Fitting a minibinder to a GGDEF domain

The site on this GGDEF domain-containing protein from Xanthomonadales posed a mixed chemical problem. Nonpolar side chains lay among arginines, acidic residues and exposed loop backbone, so a binder had to cover greasy surface while finding partners for nearby polar groups.

Target sequence: LTGLPNRRAFDLALKRALEAARREQRPLSLAMLDVDHFKAVNDKYSHSIGDTVLREVGRLLIETSRASDFAARVGGEEFALIFHDTTLVQARSTCERLRQAFHAQADWADVTDLQISFSAGLAEWNGEGESESALVQRADDALYQAKQDGRDRICIG

The starting binder had 66 residues and three helices: SLFERLKARLREAGPEGYREVVLAYYAEKFRSIGGEYSEEEYEELMRDAEENAAEFVAIVARDLAQ

In silico complex, binder last:
């Protein structure tokens, strides 16, 4: 649907990125993102409009990504970004730029006045002793917090 | 930017070359995140990229239509 790598590709890419980060002793950050109120978009307009919104999300992720960044769609409205060789501060700056790009896009899916935002949980890998699943859990918990705090924001895990 | 370079390569290749450009793009992405993939892992990643290539082009190349 979005042309992005899937959950399986994400899992493999994260595993390899962490192995490289361990070996090279370099930072790695992960963002987990959900499109805010996506069910409401489908309910109010249609699944076809919702699908177009997801395609436009995918485009913005590709447009904002650096060569070393890896974007994937890991669920129906859920996306992930792997930031290789990237500290929390640097990754947060990128996620904030992405958030502003969502706000700057008008008329999502060619629907007048439709505005789309995302919530994100961002975590920097703690290094030795933290598994892939533990890192993902911290990012997921932070994503949940972003939604609880009012959405349209990035929370740190 | 990587995105603008991707679009330029798609324009040069035309529709017959889109799939190869997308596969090259993802091959570069997979290698740039570090580590060494086994041959089997790499083939799996590239199969996923290949399965999604048409949708990827539709999203990225919509600006190329006149």
């Amino acid at each position: 649907l979005t042309g992005l790598p899937n959950r399986r590709a994400f899992d493999l890419a994260l595993k390899r990125a962490l192995e490289a980060a361990r070996r090279e002793q370099r930072p790695l950050s992960l963002a987990m993102l959900d499109v805010d109120h996506f069910k409401a978009v489908n309910d109010k307009y249609s699944h076809s409009i919702g699908d177009t919104v997801l395609r436009e999300v995918g485009r913005l992720l590709i447009e904002t990504s650096r060569a070393s960044d890896f974007a994937a769609r890991v669920g129906g409205e859920e996306f992930a970004l792997i930031f290789h060789d990237t500290t929390l501060v640097q990754a947060r700056s990128t996620c904030e730029r992405l958030r502003q790009a969502f706000h700057a896009q008008a008329d999502w899916a060619d629907v007048t006045d439709l505005q789309i935002s995302f919530s994100a949980g961002l975590a920097e890998w703690n290094g030795e002793g933290e598994s892939e699943s533990a890192l993902v859990q911290r990012a997921d918990d932070a994503l949940y917090q972003a939604k609880q705090d009012g959405r349209d924001r990035i929370c740190i895990g | 930017s990587l995105f603008e370079r991707l679009k330029a390569r798609l324009r040069e290749a035309g529709p017959e070359g889109y799939r190869e450009v997308v596969l090259a793009y993802y091959a570069e992405k997979f290698r740039s995140i570090g580590g060494e993939y086994s041959e089997e892992e790499y083939e799996e990643l590239m199969r996923d990229a290949e399965e999604n290539a048409a949708e990827f082009v539709a999203i990225v190349a919509r600006d190329l239509a006149q």

All structures and outcomes here were computed, and none was confirmed by experiment. Each candidate was built on the running best and compared with it.

The first candidate made the replacement Y26W in the binder's second helix, where tyrosine had rested against the target's P5. It ranked higher and became the running best. Tryptophan kept P5 and also reached the target's F70, suggesting that its broader ring covered this nonpolar patch more fully.

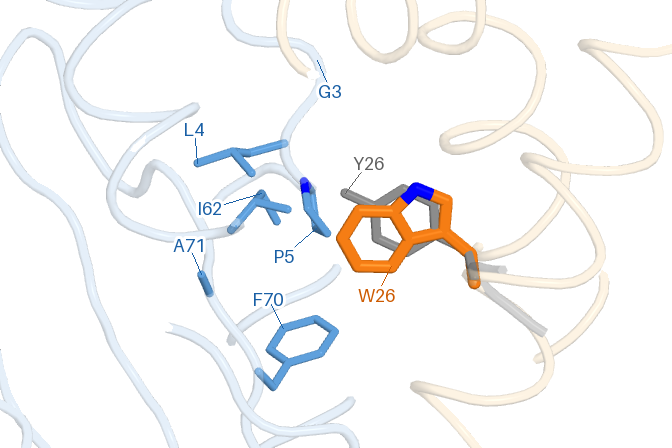
Y26W near target P5, I62 and F70, with the old side chain gray, the new one orange and target residues blue. Dashes in these pictures mark polar contacts in a single prediction; the discussion ignores those that don't recur across predictions.

Next came L2F, F3H and K7L in the first helix. On the target, the leucine had touched A67, the phenylalanine had touched I62 and E63, and the lysine had sat near the like-charged R59. The candidate outperformed the running best in silico, and all three were carried forward. F2 added target R66, H3 retained only E63, and L7 made no lasting contact, while binder W26 gained target I62. Wider packing and relief of repulsion were both plausible causes.

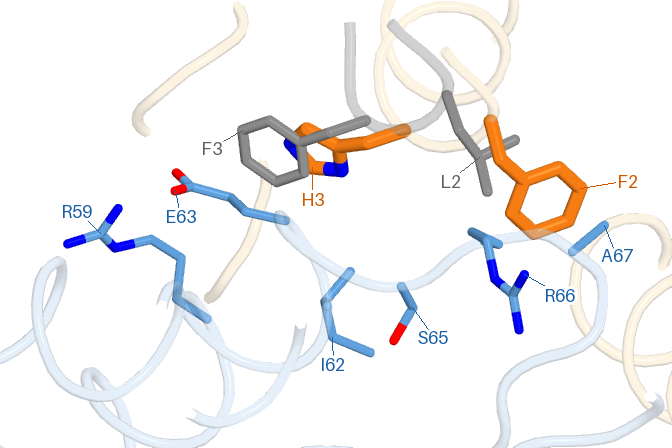
L2F and F3H beside target I62, E63, R66 and A67.

I33L was then paired with E41S. The isoleucine, in the second helix, had packed against target A13, S68 and F70 and hydrogen-bonded through its backbone to H84. The glutamate, in the third, had touched target L12 and formed a salt bridge with R16. This candidate was less likely to bind, by the model. Leucine kept only A13 and F70, and serine merely grazed L12. The lost salt bridge was a likely cost, though either replacement could have contributed.

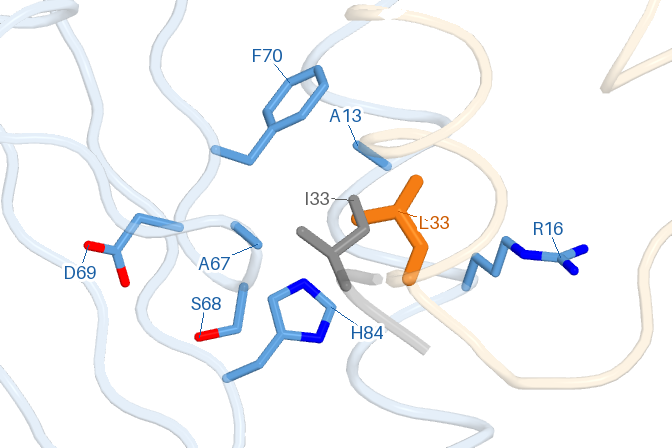
I33L among target A13, S68, F70 and H84.

L45H altered a third-helix leucine that lay against target A9 and L12. It underperformed in silico. Histidine touched the same residues, but binder D48 lost its hydrogen bond to target N6, and binder I33 left target S68. A polar ring probably suited this aliphatic surface poorly.

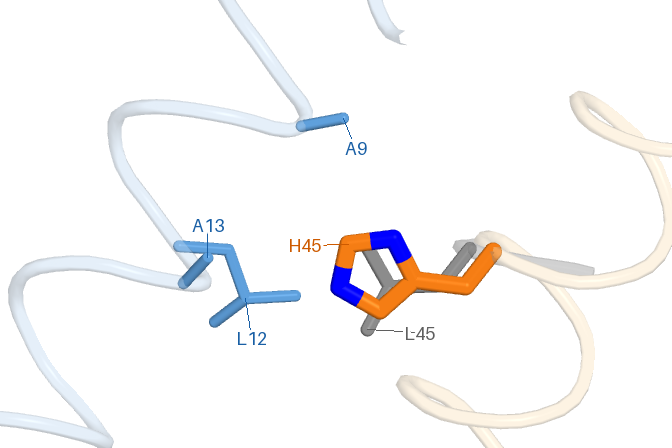
L45H against target A9, L12 and A13.

Another candidate combined H3Y, I33L and D63S. The histidine had touched target E63, the isoleucine had sat among target A13, S68, F70 and H84, and the third-helix aspartate had lain near the like-charged E63. It ranked about level, so the running best stayed. Tyrosine added target I62, leucine kept F70 and the H84 bond, and serine hardly reached E63. Gains and losses may have cancelled.

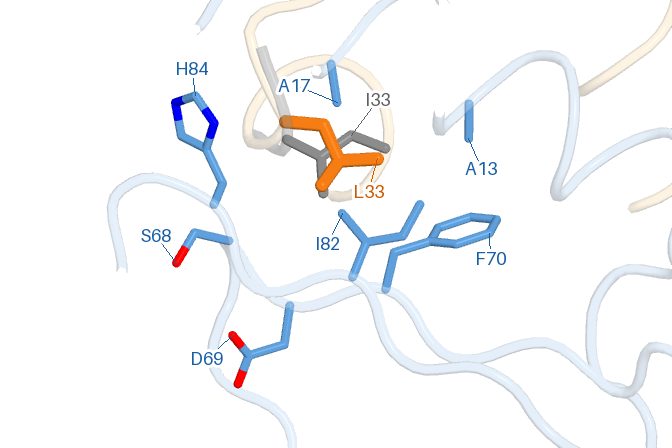
I33L with target A13, S68, F70 and H84.

R62Q removed a third-helix positive charge that had sat close to the target's R59. By the model, binding was about as likely as before, and the replacement was not kept. Glutamine only brushed R59, while binder V60 took over from W26 against target I62. The apparent repulsion seemed to have cost little.

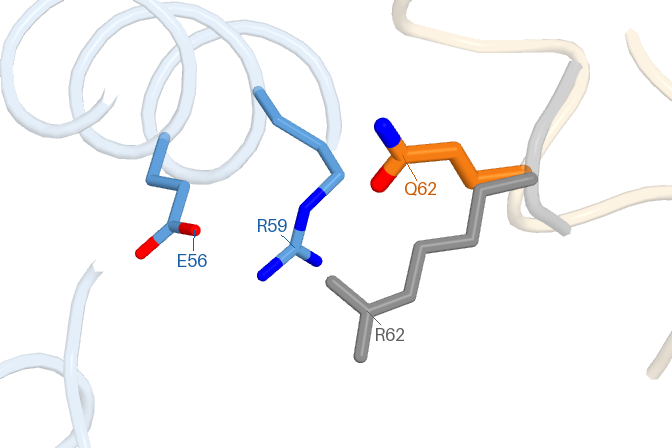
R62Q near target E56 and R59.

D48W and F56E came together in the third helix, where the aspartate had hydrogen-bonded to target N6 and the phenylalanine had covered target G3 and I62. The candidate ranked far lower. It had no reliably predicted pose, so no new contacts could be read. Putting bulk at a polar contact and charge on nonpolar surface could each have been disruptive.

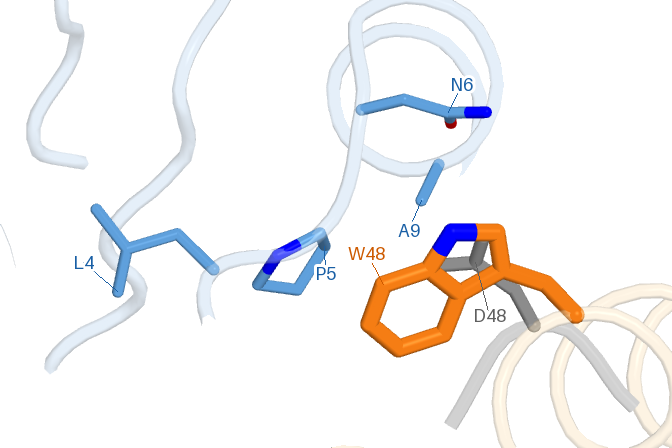
D48W beside target L4, P5, N6 and A9.

The next pair was F30I, in the second helix, and E55D, in the third. The old residues had touched target F70 and L1, respectively. This candidate was more likely to bind, by the model, and became the running best. I30 had no persistent target contact, but D55 stayed against L1 and hydrogen-bonded to its backbone, and binder I59 gained target G58. The shorter acid may have fitted the loop better, although its effect could not be separated from that of F30I.

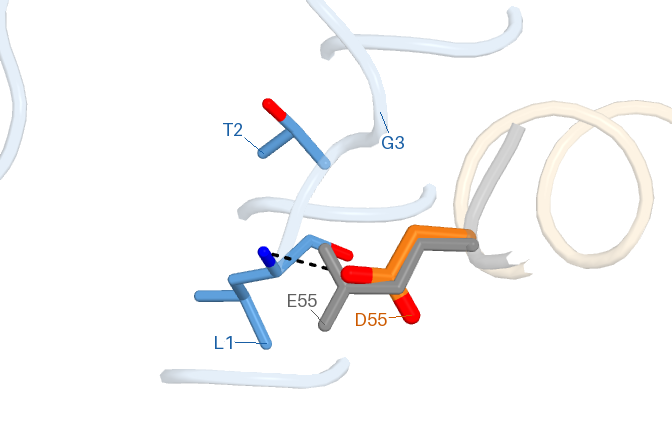
E55D beside target L1, T2 and G3.

D63Y replaced an aspartate that now formed a salt bridge with target R59 while remaining near E63. It underperformed by a wide margin in silico. Tyrosine packed against and hydrogen-bonded to both residues, but binder W26, Y37 and I59 lost target F70, L12 and G58, respectively. Since serine had been tolerated here in combination, the ring's bulk was a likelier culprit than the missing charge alone.

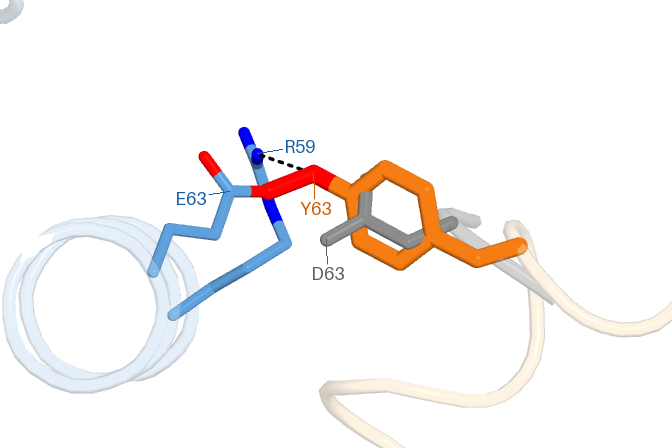
D63Y with target R59 and E63.

R62Q was tried again, now on a design in which the arginine formed a salt bridge with target E56 as well as lying near R59. The ranking barely moved, and arginine stayed. Glutamine packed against R59 and hydrogen-bonded to it, perhaps offsetting the lost bridge and some lost packing elsewhere.

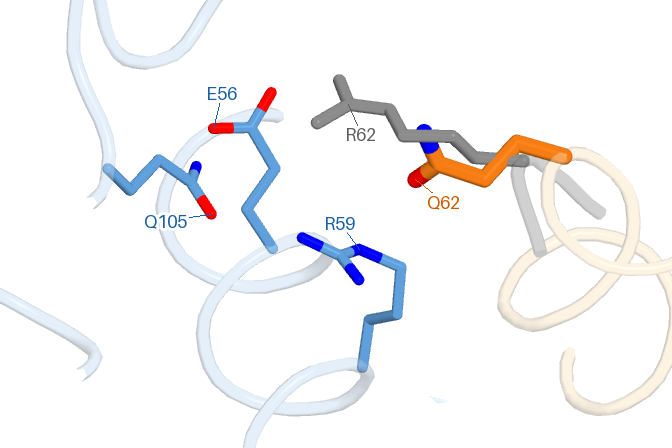
R62Q among target E56, R59 and Q105.

H3F, S32N and R62Q followed. The histidine had touched target E63, the second-helix serine had touched target A67, and the arginine had lain by target E56 and R59. The candidate performed much like the running best in silico and was set aside. Phenylalanine added I62, asparagine kept A67, and glutamine scarcely met R59, suggesting latitude at these positions.

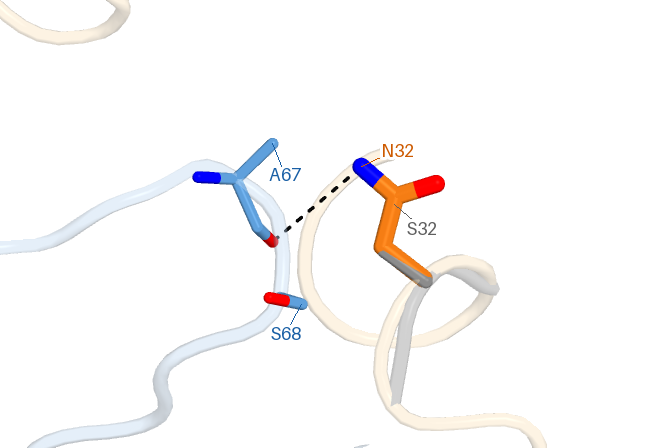
S32N beside target A67 and S68.

Y25W and G34T changed a second-helix tyrosine that had skimmed target I62 and a loop glycine that had skimmed target R16, A17 and A20. The pair was much less likely to bind, by the model. Tryptophan settled on I62 and threonine on R16, but binder W26, S32 and Y37 lost target I62, A67 and L12, respectively. The larger side chains may have displaced their neighbors, or the loop may have needed glycine's flexibility.

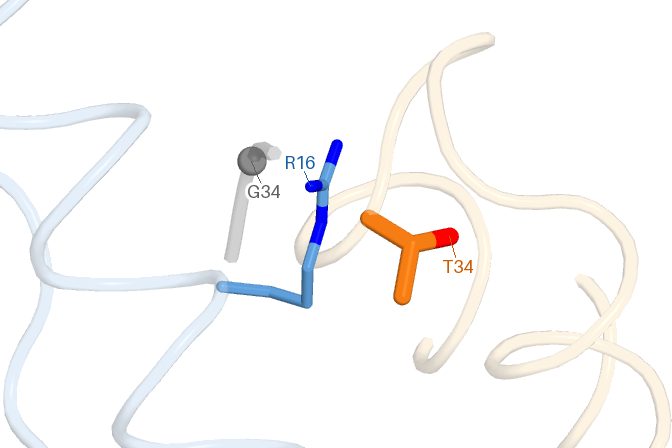
G34T near target R16, with the old binder laid onto the new pose.

E41A, on its own, shortened the glutamate that touched target L12 and paired with R16. It ranked lower. Alanine made no sustained contact, and binder E44 met L12 as Y37 left it. Together with the earlier serine candidate, this pointed to a need for glutamate's reach and charge.

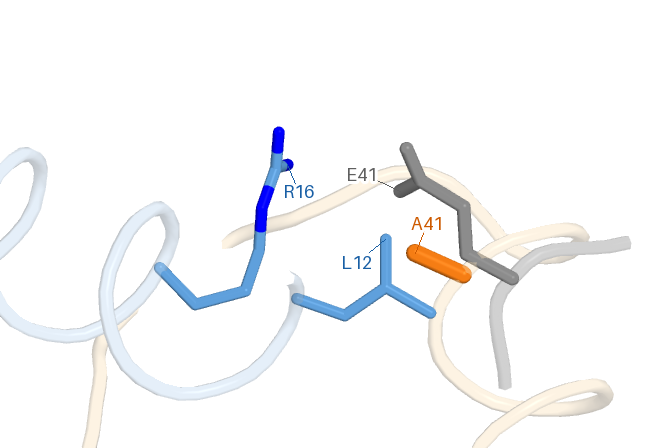
E41A facing target L12 and R16.

L6F was then combined with E41A. The first-helix leucine had only grazed target I62, while the glutamate had engaged target L12 and R16. In silico, the pair underperformed. Phenylalanine found no stable partner, and alanine hardly reached L12. The missing salt bridge could account for the result, leaving the effect of L6F uncertain.

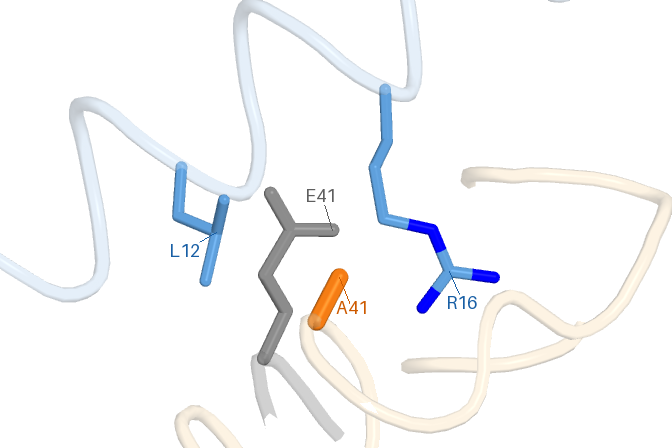
E41A with target L12 and R16.

H3F and S32N also appeared with G35A. The histidine and serine had touched target E63 and A67, and the loop glycine had lightly brushed target R16, A20 and R23. This candidate ranked on a par with the running best and was not adopted. Phenylalanine added I62, asparagine hydrogen-bonded to the A67 backbone, and alanine just reached R23. Lost packing by binder Y37 and I59 may have balanced these gains.

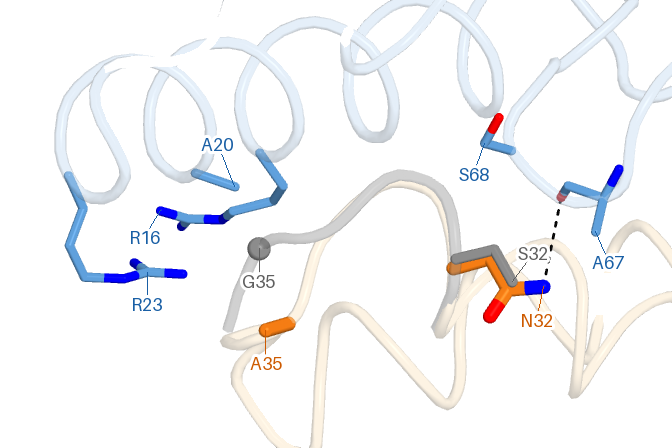
S32N and G35A near target R16, A20, R23, A67 and S68.

S32N was paired with I33R, where the serine had touched target A67 and the isoleucine had engaged target A13, S68, F70 and H84. The model made binding far less likely. Asparagine lost A67, and arginine kept S68 and H84 but left A13 and F70. Binder W26 also lost target I62 and F70. Because S32N had appeared in level-ranking candidates, suspicion fell mainly on placing a charge in this nonpolar patch.

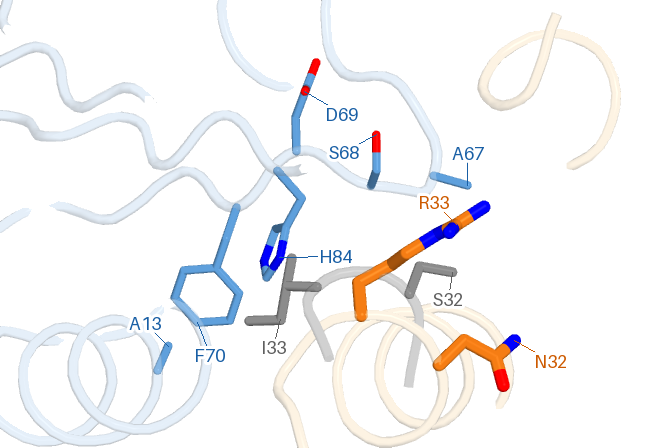
I33R and S32N among target A13, A67, S68, F70 and H84.

The overall best carried L2F, F3H, K7L, Y26W, F30I and E55D. It ranked far higher than the start, and its interface was predicted with confidence.

Final sequence: SFHERLLARLREAGPEGYREVVLAYWAEKIRSIGGEYSEEEYEELMRDAEENAADFVAIVARDLAQ

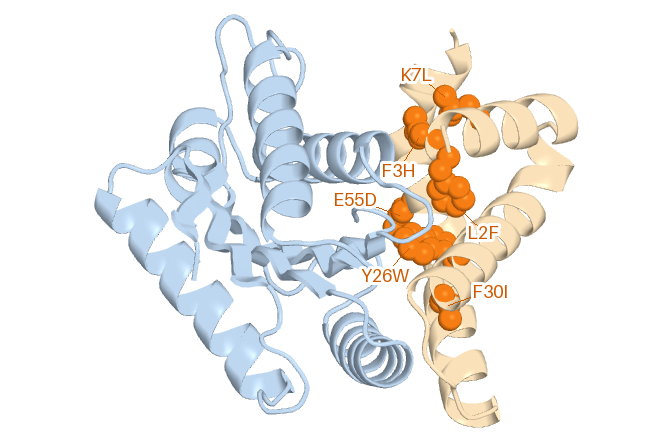
The final complex, with the target pale blue, the binder pale orange and side chains that differ from the start as orange spheres.

The predictions favored a nonpolar center: tryptophan at binder position 26 over target P5, I62 and F70, an aliphatic residue at 33 against A13 and F70, and leucine at 45 against A9 and L12. Binder F56 and I59 extended this packing, though neither was tested alone.

Around that center, the predictions favored glutamate at binder position 41 to pair with target R16. The best design also used binder E44 and D63 for target R8 and R59, D48 and D55 for target N6 and the L1 backbone, and K29 for the backbone of target R66 and D69. Binder positions 3 and 62 appeared tolerant, as did 32.

The predictions disfavored shortening binder E41, histidine at 45 and tyrosine at 63, along with combinations that put charge at 33 or 56 or added bulk at 25 and 34. New contacts did not by themselves make a better design, and the largest drops with a readable pose all pulled W26 away from part of its nonpolar patch.